# Fitting a helical minibinder to the Obg G domain

A loop proline lies amid the binding site on the G domain of the GTPase Obg from Mycoplasmoides gallisepticum. The site also takes in hydrophobic strand residues and a helix bearing aromatic and charged side chains.

Target sequence: ANVGIVGYPNAGKSTLISKLSNAKPKIANYQFTTLVPILGIVENNDKRLVFADIPGLIENASEGYGLGHDFLRHVERCEVLIHLISMNPLDHDDVIDAYEKIMTELRKYSQLLVNKKMLVVANKMDVEGASENFNKLRSYLAKKGIDISSISAINGDVNNLVDRVFDLYQ

Starting 92-residue minibinder: PSEEDIAEAIKQRFRENIEELEKEGMEDDVLFVLFYFLGYLSQLKDYELIYESVKELYENHKHLLSEEDRRVFEKFLEKLKEEAERDKRRRQ

The two are predicted to dock like this:
């Protein structure tokens, strides 16, 4: 069983997986970080889930070797998605637009993901200007009935995200 | 870095992740991890390298898969072989 992490490359997906996983990834060379997959095993109360960046895989496969949509069925086995969004003002001009673009791409790429449970998670709360972006996005999502959590993956401030993910898997 | 270097880095990460799955008793997730890493290897442009890399990972770890999962993955492995052969003919 696995958890998919979706979001822009700047969202901090690899940092989050690294901070949450029991085993540290051995990515010592920066030049390989975007080409080599980041996948981690996250444990909570004797249960274990595989966390992986699924949309990065989808984007790469659609542009490459021609594996087709049948391939995607085998990588989209997750029941829970984390939509990770950077709140750093330098990463996005408009965090609402960033959210909606990812949602549009998800709907376009995967009808199999339409029934997945999703947690929206604001990352990089440690940087200046993040709170303003967070409040803007939270207000927008509240109109849609969607909750958003806030974390700083690089600082290890992941505030019960693991518990929430595992609760959804029940 | 050469494509061979990238492929080796991807394969090494795969081996580490499979080792972790085995330690944690998560053999049911091996097929997903194979497809996940196949996707990353498929970003390369050297189709023969892609096929040989994926084949290596599968052959060395297929004992962890059920018969049904082996059949599923072997269909994709055959597609990779055909694409590599097609690419080779185009280059000649």
């Amino acid at each position: 069983a696995n958890v998919g992490i979706v979001g822009y490359p700047n969202a901090g997906k690899s940092t989050l997986i690294s901070k949450l996983s029991n085993a540290k990834p051995k990515i010592a060379n920066y030049q390989f970080t975007t080409l080599v997959p980041i996948l981690g095993i996250v444990e909570n109360n004797d249960k274990r889930l595989v966390f992986a960046d699924i949309p990065g895989l989808i984007e790469n496969a659609s542009e490459g070797y021609g594996l087709g949509h049948d391939f995607l069925r085998h990588v989209e086995r997750c029941e829970v998605l984390i939509h990770l969004i950077s709140m750093n003002p330098l990463d996005h001009d408009d965090v609402i637009d960033a959210y909606e673009k990812i949602m549009t791409e998800l709907r376009k790429y995967s009808q199999l993901l339409v029934n997945k449970k999703m947690l929206v998670v604001a990352n990089k709360m440690d940087v200046e200007g993040a709170s303003e972006n967070f409040n803007k996005l939270r207000s927008y999502l509240a109109k849609k009935g969607i909750d958003i959590s806030s974390i700083s993956a690089i600082n290890g401030d992941v505030n019960n995200l693991v518990d929430r993910v595992f609760d959804l898997y029940q | 870095p050469s494509e061979e270097d990238i492929a080796e880095a991807i394969k090494q990460r795969f081996r580490e992740n499979i080792e972790e799955l085995e330690k944690e008793g998560m053999e049911d997730d091996v097929l997903f991890v194979l497809f996940y890493f196949l996707g990353y290897l498929s970003q390369l442009k050297d189709y023969e390298l892609i096929y040989e890399s994926v084949k290596e990972l599968y052959e060395n770890h297929k004992h962890l898969l059920s018969e049904e999962d082996r059949r599923v993955f072997e269909k994709f492995l055959e597609k990779l072989k055909e694409e590599a052969e097609r690419d080779k003919r185009r280059r000649q």

All structures and outcomes described here are computational predictions, not measurements.

## Trial 1: Tyr36→Ile, Leu38→Trp, Val72→Glu

These edits together are predicted to stabilize the complex and become the running best. Binder Ile36 gives up tyrosine's hydrogen bonds to the target backbone, while Trp38 keeps target Leu67 and Phe71 and adds Asp70 and His74. Binder Glu72 forms salt bridges with target Arg73 and Arg77. Broader packing and complementary charge plausibly help, though no edit is isolated.

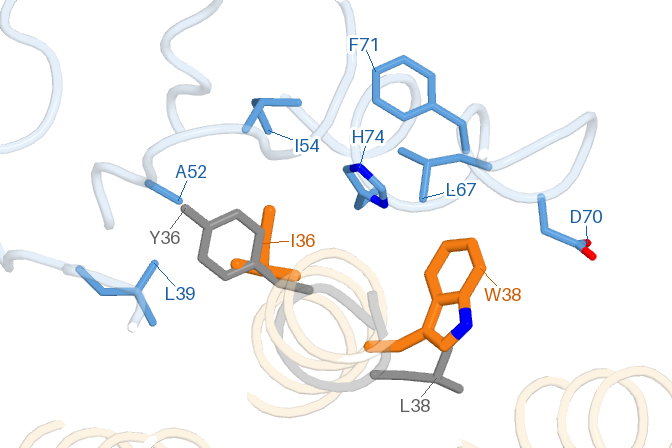
Tyr36→Ile and Leu38→Trp, with old side chains gray, new ones orange, and target residues including Ala52, Phe71 and His74 blue. Throughout, dashed lines are the polar contacts of just the one model drawn; the text follows the consensus of the predictions, so the two can differ.

## Trial 2: Ile36→Trp

Ile36→Trp probably destabilizes the modelled complex, so isoleucine stays. It touches target Ala52 and His74, whereas tryptophan spans Ala52 through Pro55 and reaches Phe71 and Val75. Binder Ile6, Ile10 and Val33 lose contacts, suggesting that the bulky ring disturbs packing elsewhere.

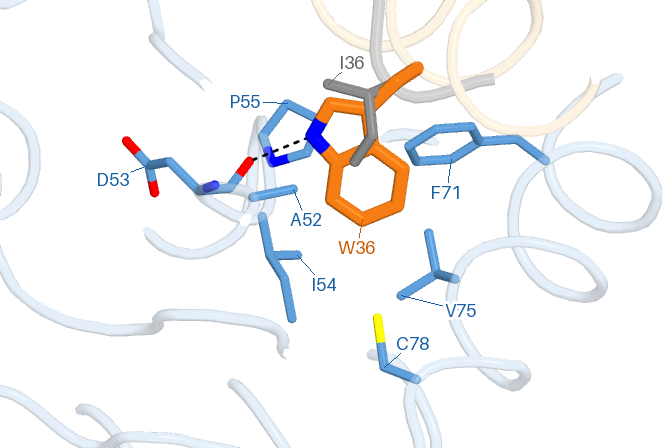
Ile36→Trp beside target Ala52, Ile54, Pro55 and Phe71.

## Trial 3: Glu16→Gln

Glu16→Gln leaves predicted binding about the same and is not kept. Although the binder shifts, either side chain only grazes target Lys26, so this charge appears to matter little.

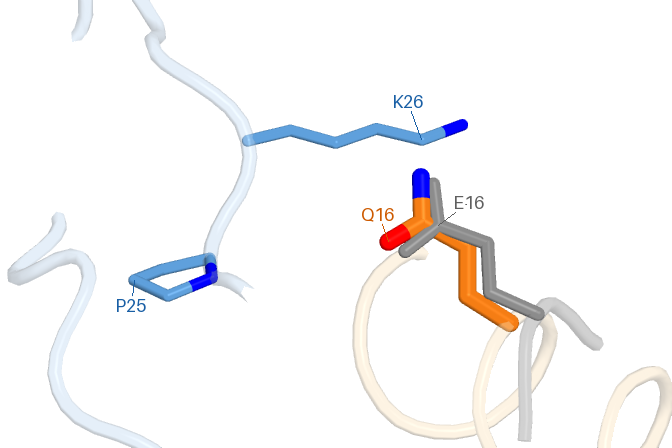
Glu16→Gln near target Pro25 and Lys26.

## Trial 4: Phe37→Met

The calculation is indifferent to Phe37→Met, and the running best stands. Methionine retains target Pro37 but loses Leu39, which suggests that the aromatic ring is dispensable.

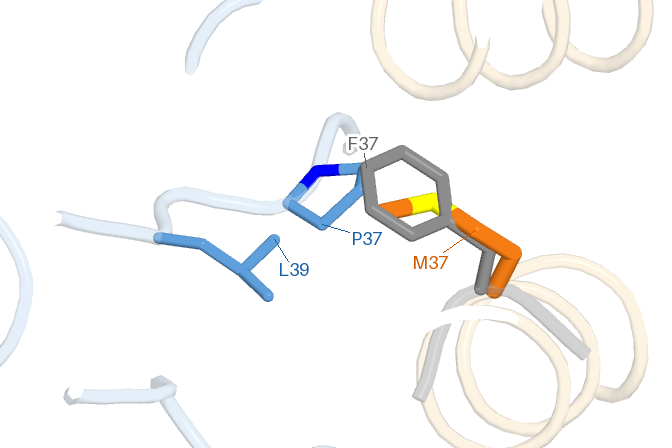
Phe37→Met with target Pro37 and Leu39.

## Trial 5: Trp38→Phe, Tyr47→Trp, Lys75→Glu

This set is predicted to bind about as well as the running best and is dropped. Of tryptophan's target partners, binder Phe38 keeps only Phe71. Binder residue 47 moves from target Tyr65 to Ser62 and Leu67, perhaps compensating, while residue 75 has no lasting contact in either form.

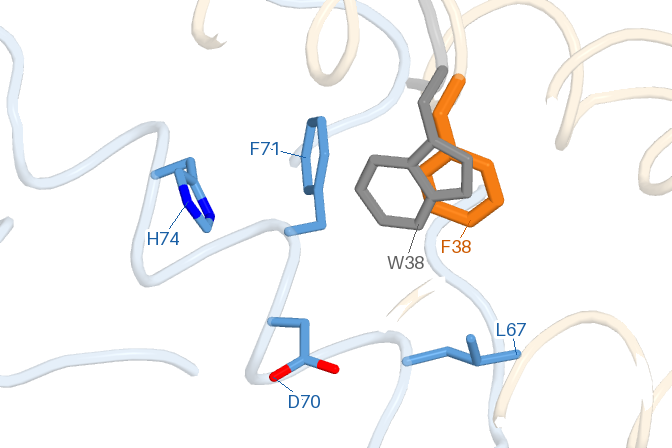
Trp38→Phe beside target Leu67, Asp70, Phe71 and His74.

## Trial 6: Ile10→Leu, Ile36→Met, Ser42→Val

The calculation disfavors this combination, which is discarded. Binder residue 10 slips from target Val36 and Pro37 to Leu35, and residue 36 leaves target Ala52 and His74 for Ile54, Pro55 and Phe71. Binder Val42 gains target Asn60 and Tyr65, but the binder moves and its Arg13 loses a hydrogen bond to the target backbone. A looser hold around the proline may be the cost.

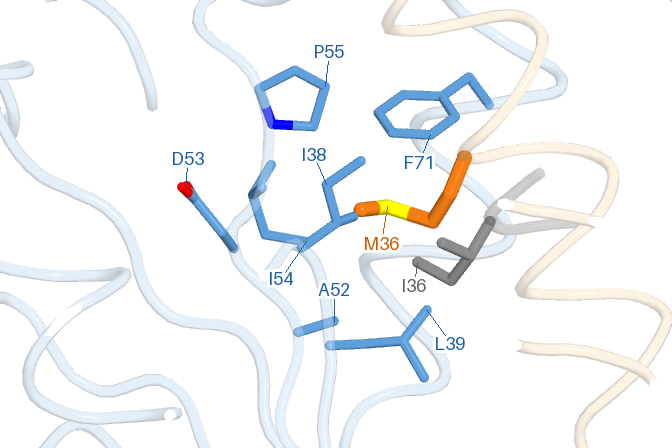
Ile36→Met among target Ala52, Ile54, Pro55 and Phe71.

## Trial 7: Glu20→Trp, Phe32→Met, Tyr40→Val

With these edits the design is predicted to bind far worse, and none is kept. Binder Met32 loses phenylalanine's contacts with target Val50 and Cys78. Binder Val40 loses target Pro37 and the hydrogen bonds to Asp53. In the altered pose, binder Trp20 covers more surface than glutamate, so removal of the two aromatic rings seems the likelier cause.

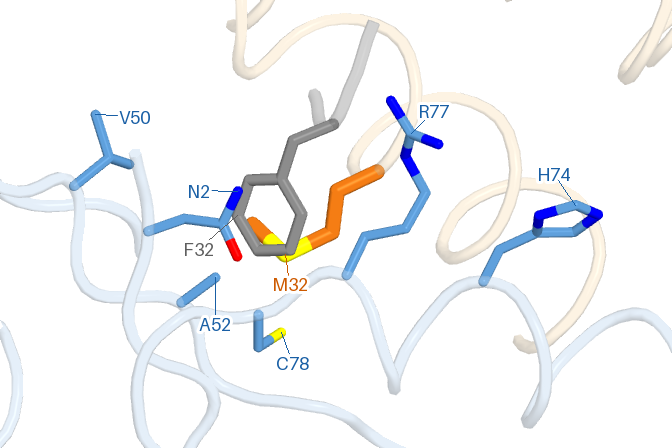
Phe32→Met facing target Asn2, Val50, Ala52 and Cys78.

## Trial 8: Ile10→Asn, Phe35→Ala, Phe37→Tyr

Predicted stability hardly moves, leaving the running best in place. Binder Asn10 trades packing against target Pro37 for a hydrogen bond to the Leu35 backbone. Binder Ala35 keeps target His74 but loses Arg73 and Arg77, and binder Tyr37 packs as phenylalanine does. The gains and losses may cancel.

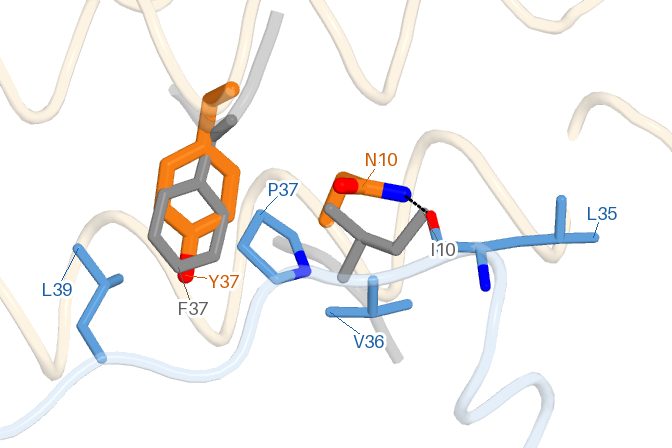
Ile10→Asn and Phe37→Tyr along target Leu35, Val36, Pro37 and Leu39.

## Trial 9: Phe14→Thr, Asn17→Phe, Asp29→Ser

This variant is predicted to bind better and becomes the running best. Where binder Asn17 meets only target Leu39, Phe17 also covers Gly40, Ile41 and Val50. Binder Thr14 just brushes target Pro37, and Ser29 keeps the hydrogen bond to target Asn2. Burying hydrophobic strand surface under a ring is the most plausible gain, although Phe17 is not tested alone.

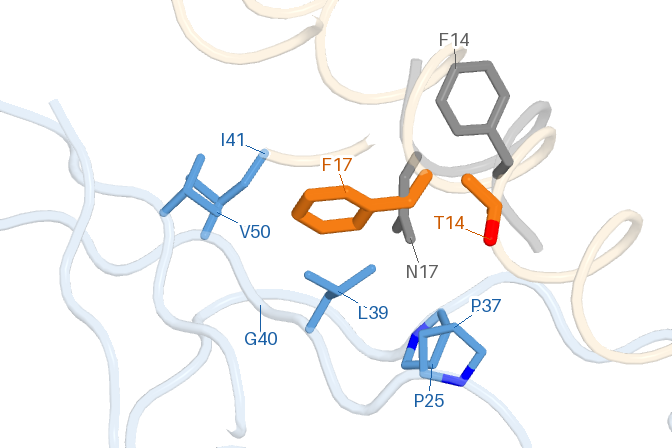
Asn17→Phe and Phe14→Thr with target Pro37, Leu39, Ile41 and Val50.

## Trial 10: Phe37→Ser

Phe37→Ser is slightly favored by the calculation and is carried forward. In this background the phenylalanine has no persistent target contact, and serine only skims target Pro37. Binder Gln12 picks up target Ile27, but the contacts do not clearly explain the gain.

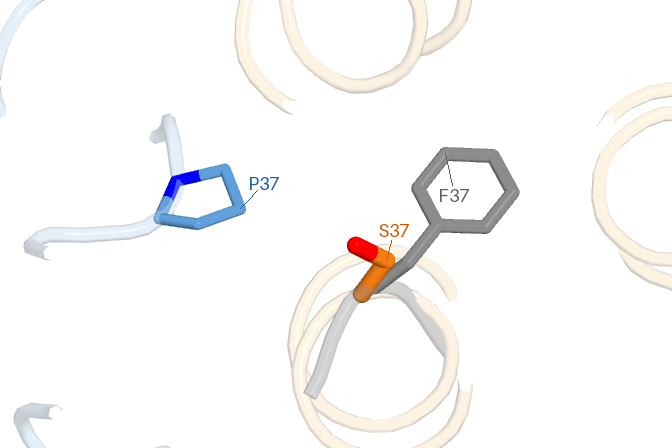
Phe37→Ser next to target Pro37.

## Trial 11: Glu16→Asp, Trp38→Phe, Asn60→Glu

These edits make no appreciable difference to computed binding and are set aside. Binder Asp16 loses target Ile27, and binder residue 60 stays off the interface. Binder Phe38 loses target Leu67 but again holds Phe71, suggesting that a smaller ring suffices.

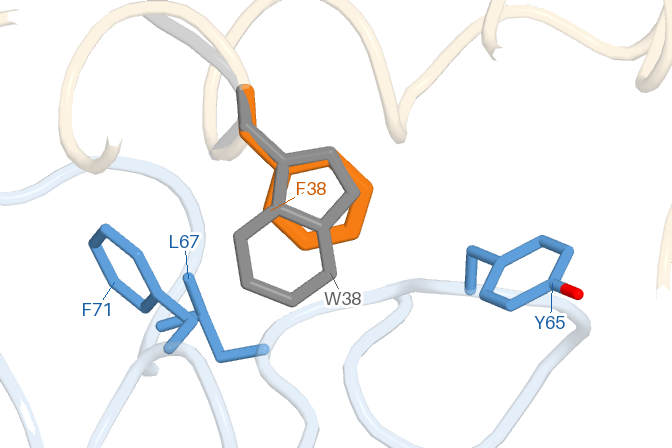
Trp38→Phe near target Tyr65, Leu67 and Phe71.

## Trial 12: Asp5→Glu, Gln12→Glu, Arg13→Ser

The complex is predicted to be about as stable as before, so the running best remains. Binder Glu5 still rests on target Phe32, while Glu12 loses target Ile27. Binder Ser13 keeps target Val36 but gives up Pro37 and a hydrogen bond to the Leu39 backbone. Those contacts appear expendable, or are offset by new ones elsewhere.

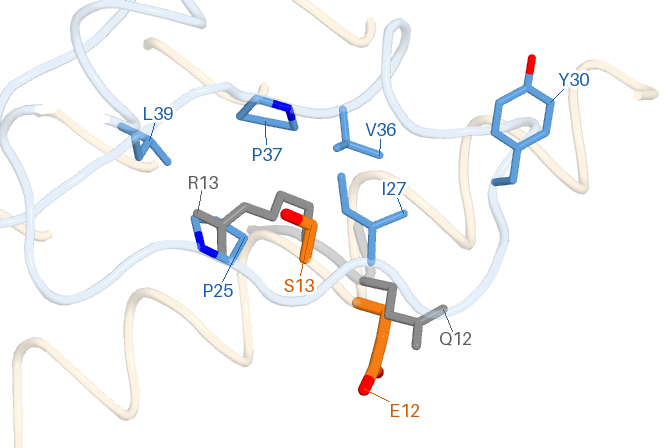
Arg13→Ser and Gln12→Glu beside target Ile27, Val36, Pro37 and Leu39.

## Trial 13: Ile36→Phe, Trp38→Val, Tyr40→Ile

Together these edits are predicted to destabilize the complex, and they are dropped. Binder Phe36 reaches well beyond target Ala52, but Val38 loses target Leu67 and scarcely meets Phe71. Binder Ile40 loses target Val36 and Pro37. Excess bulk at binder position 36, missing rings at 38 and 40, or both could be responsible.

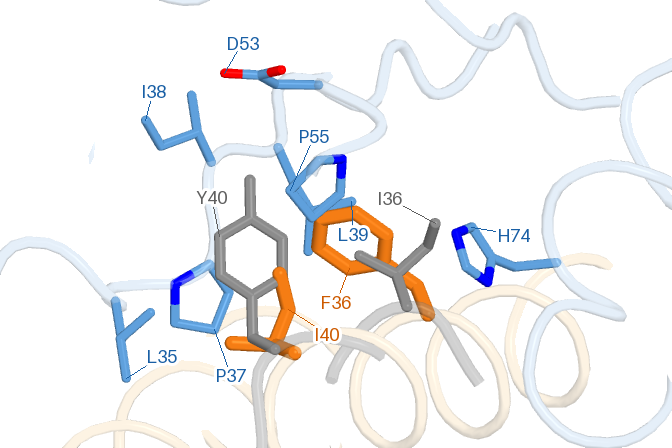
Ile36→Phe and Tyr40→Ile among target Leu35, Pro37, Pro55 and His74.

## Trial 14: Ile10→Tyr, Tyr40→Trp, Gln43→Trp

The calculation rates this set about level with the running best, and it is not adopted. Binder Tyr10 keeps target Val36 and Pro37, and Trp40 adds target Ile38 and Asp53 to tyrosine's contacts. Binder Trp43 lies against target Pro55, Gly56 and Asn60, where glutamine hardly reaches Pro55. The extra bulk seems tolerated without adding anything.

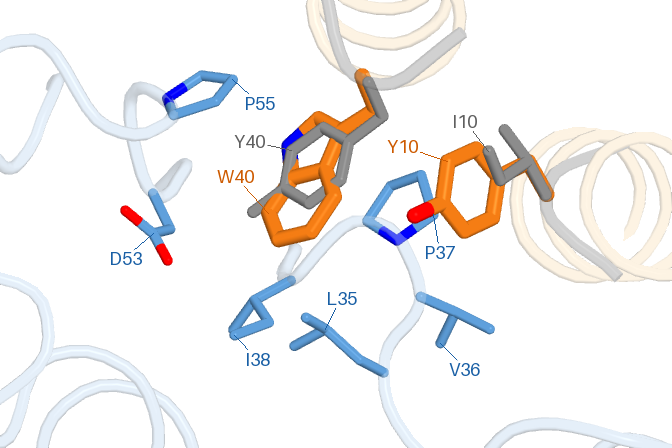
Tyr40→Trp and Ile10→Tyr with target Leu35, Val36, Pro37 and Asp53.

## The resulting design

The overall best comes from trial 10 and is predicted to bind far better than the start, with a confidently modelled interface. It carries Phe14→Thr, Asn17→Phe, Asp29→Ser, Tyr36→Ile, Phe37→Ser, Leu38→Trp and Val72→Glu.

Final sequence: PSEEDIAEAIKQRTREFIEELEKEGMEDSVLFVLFISWGYLSQLKDYELIYESVKELYENHKHLLSEEDRREFEKFLEKLKEEAERDKRRRQ

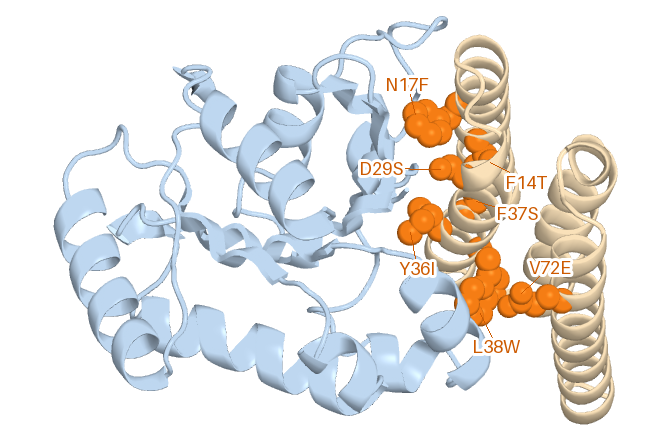
The whole final complex, with the target pale blue, the binder pale orange and side chains that differ from the start as orange spheres.

## What this target wants

The predictions favor aromatic side chains at four binder positions: 17 over target Leu39, Ile41 and Val50; 32 against target Val50, Ala52 and Cys78; 38 on target Phe71; and 40 beside target Pro37 and Pro55. Tryptophan or phenylalanine serves at 38, and tyrosine or tryptophan at 40. The favored designs also place a glutamate at binder position 72, near target Arg77. All of these preferences are inferred from grouped edits.

At binder position 36 the calculation prefers compact isoleucine against target Ala52, and at position 37 small serine has a slight edge. Binder positions 12, 13 and 16 tolerate the polar replacements tried. The predictions argue against longer or bulkier side chains at 36, even when they add contacts, and against replacing the rings at 32, 38 and 40 with aliphatic groups.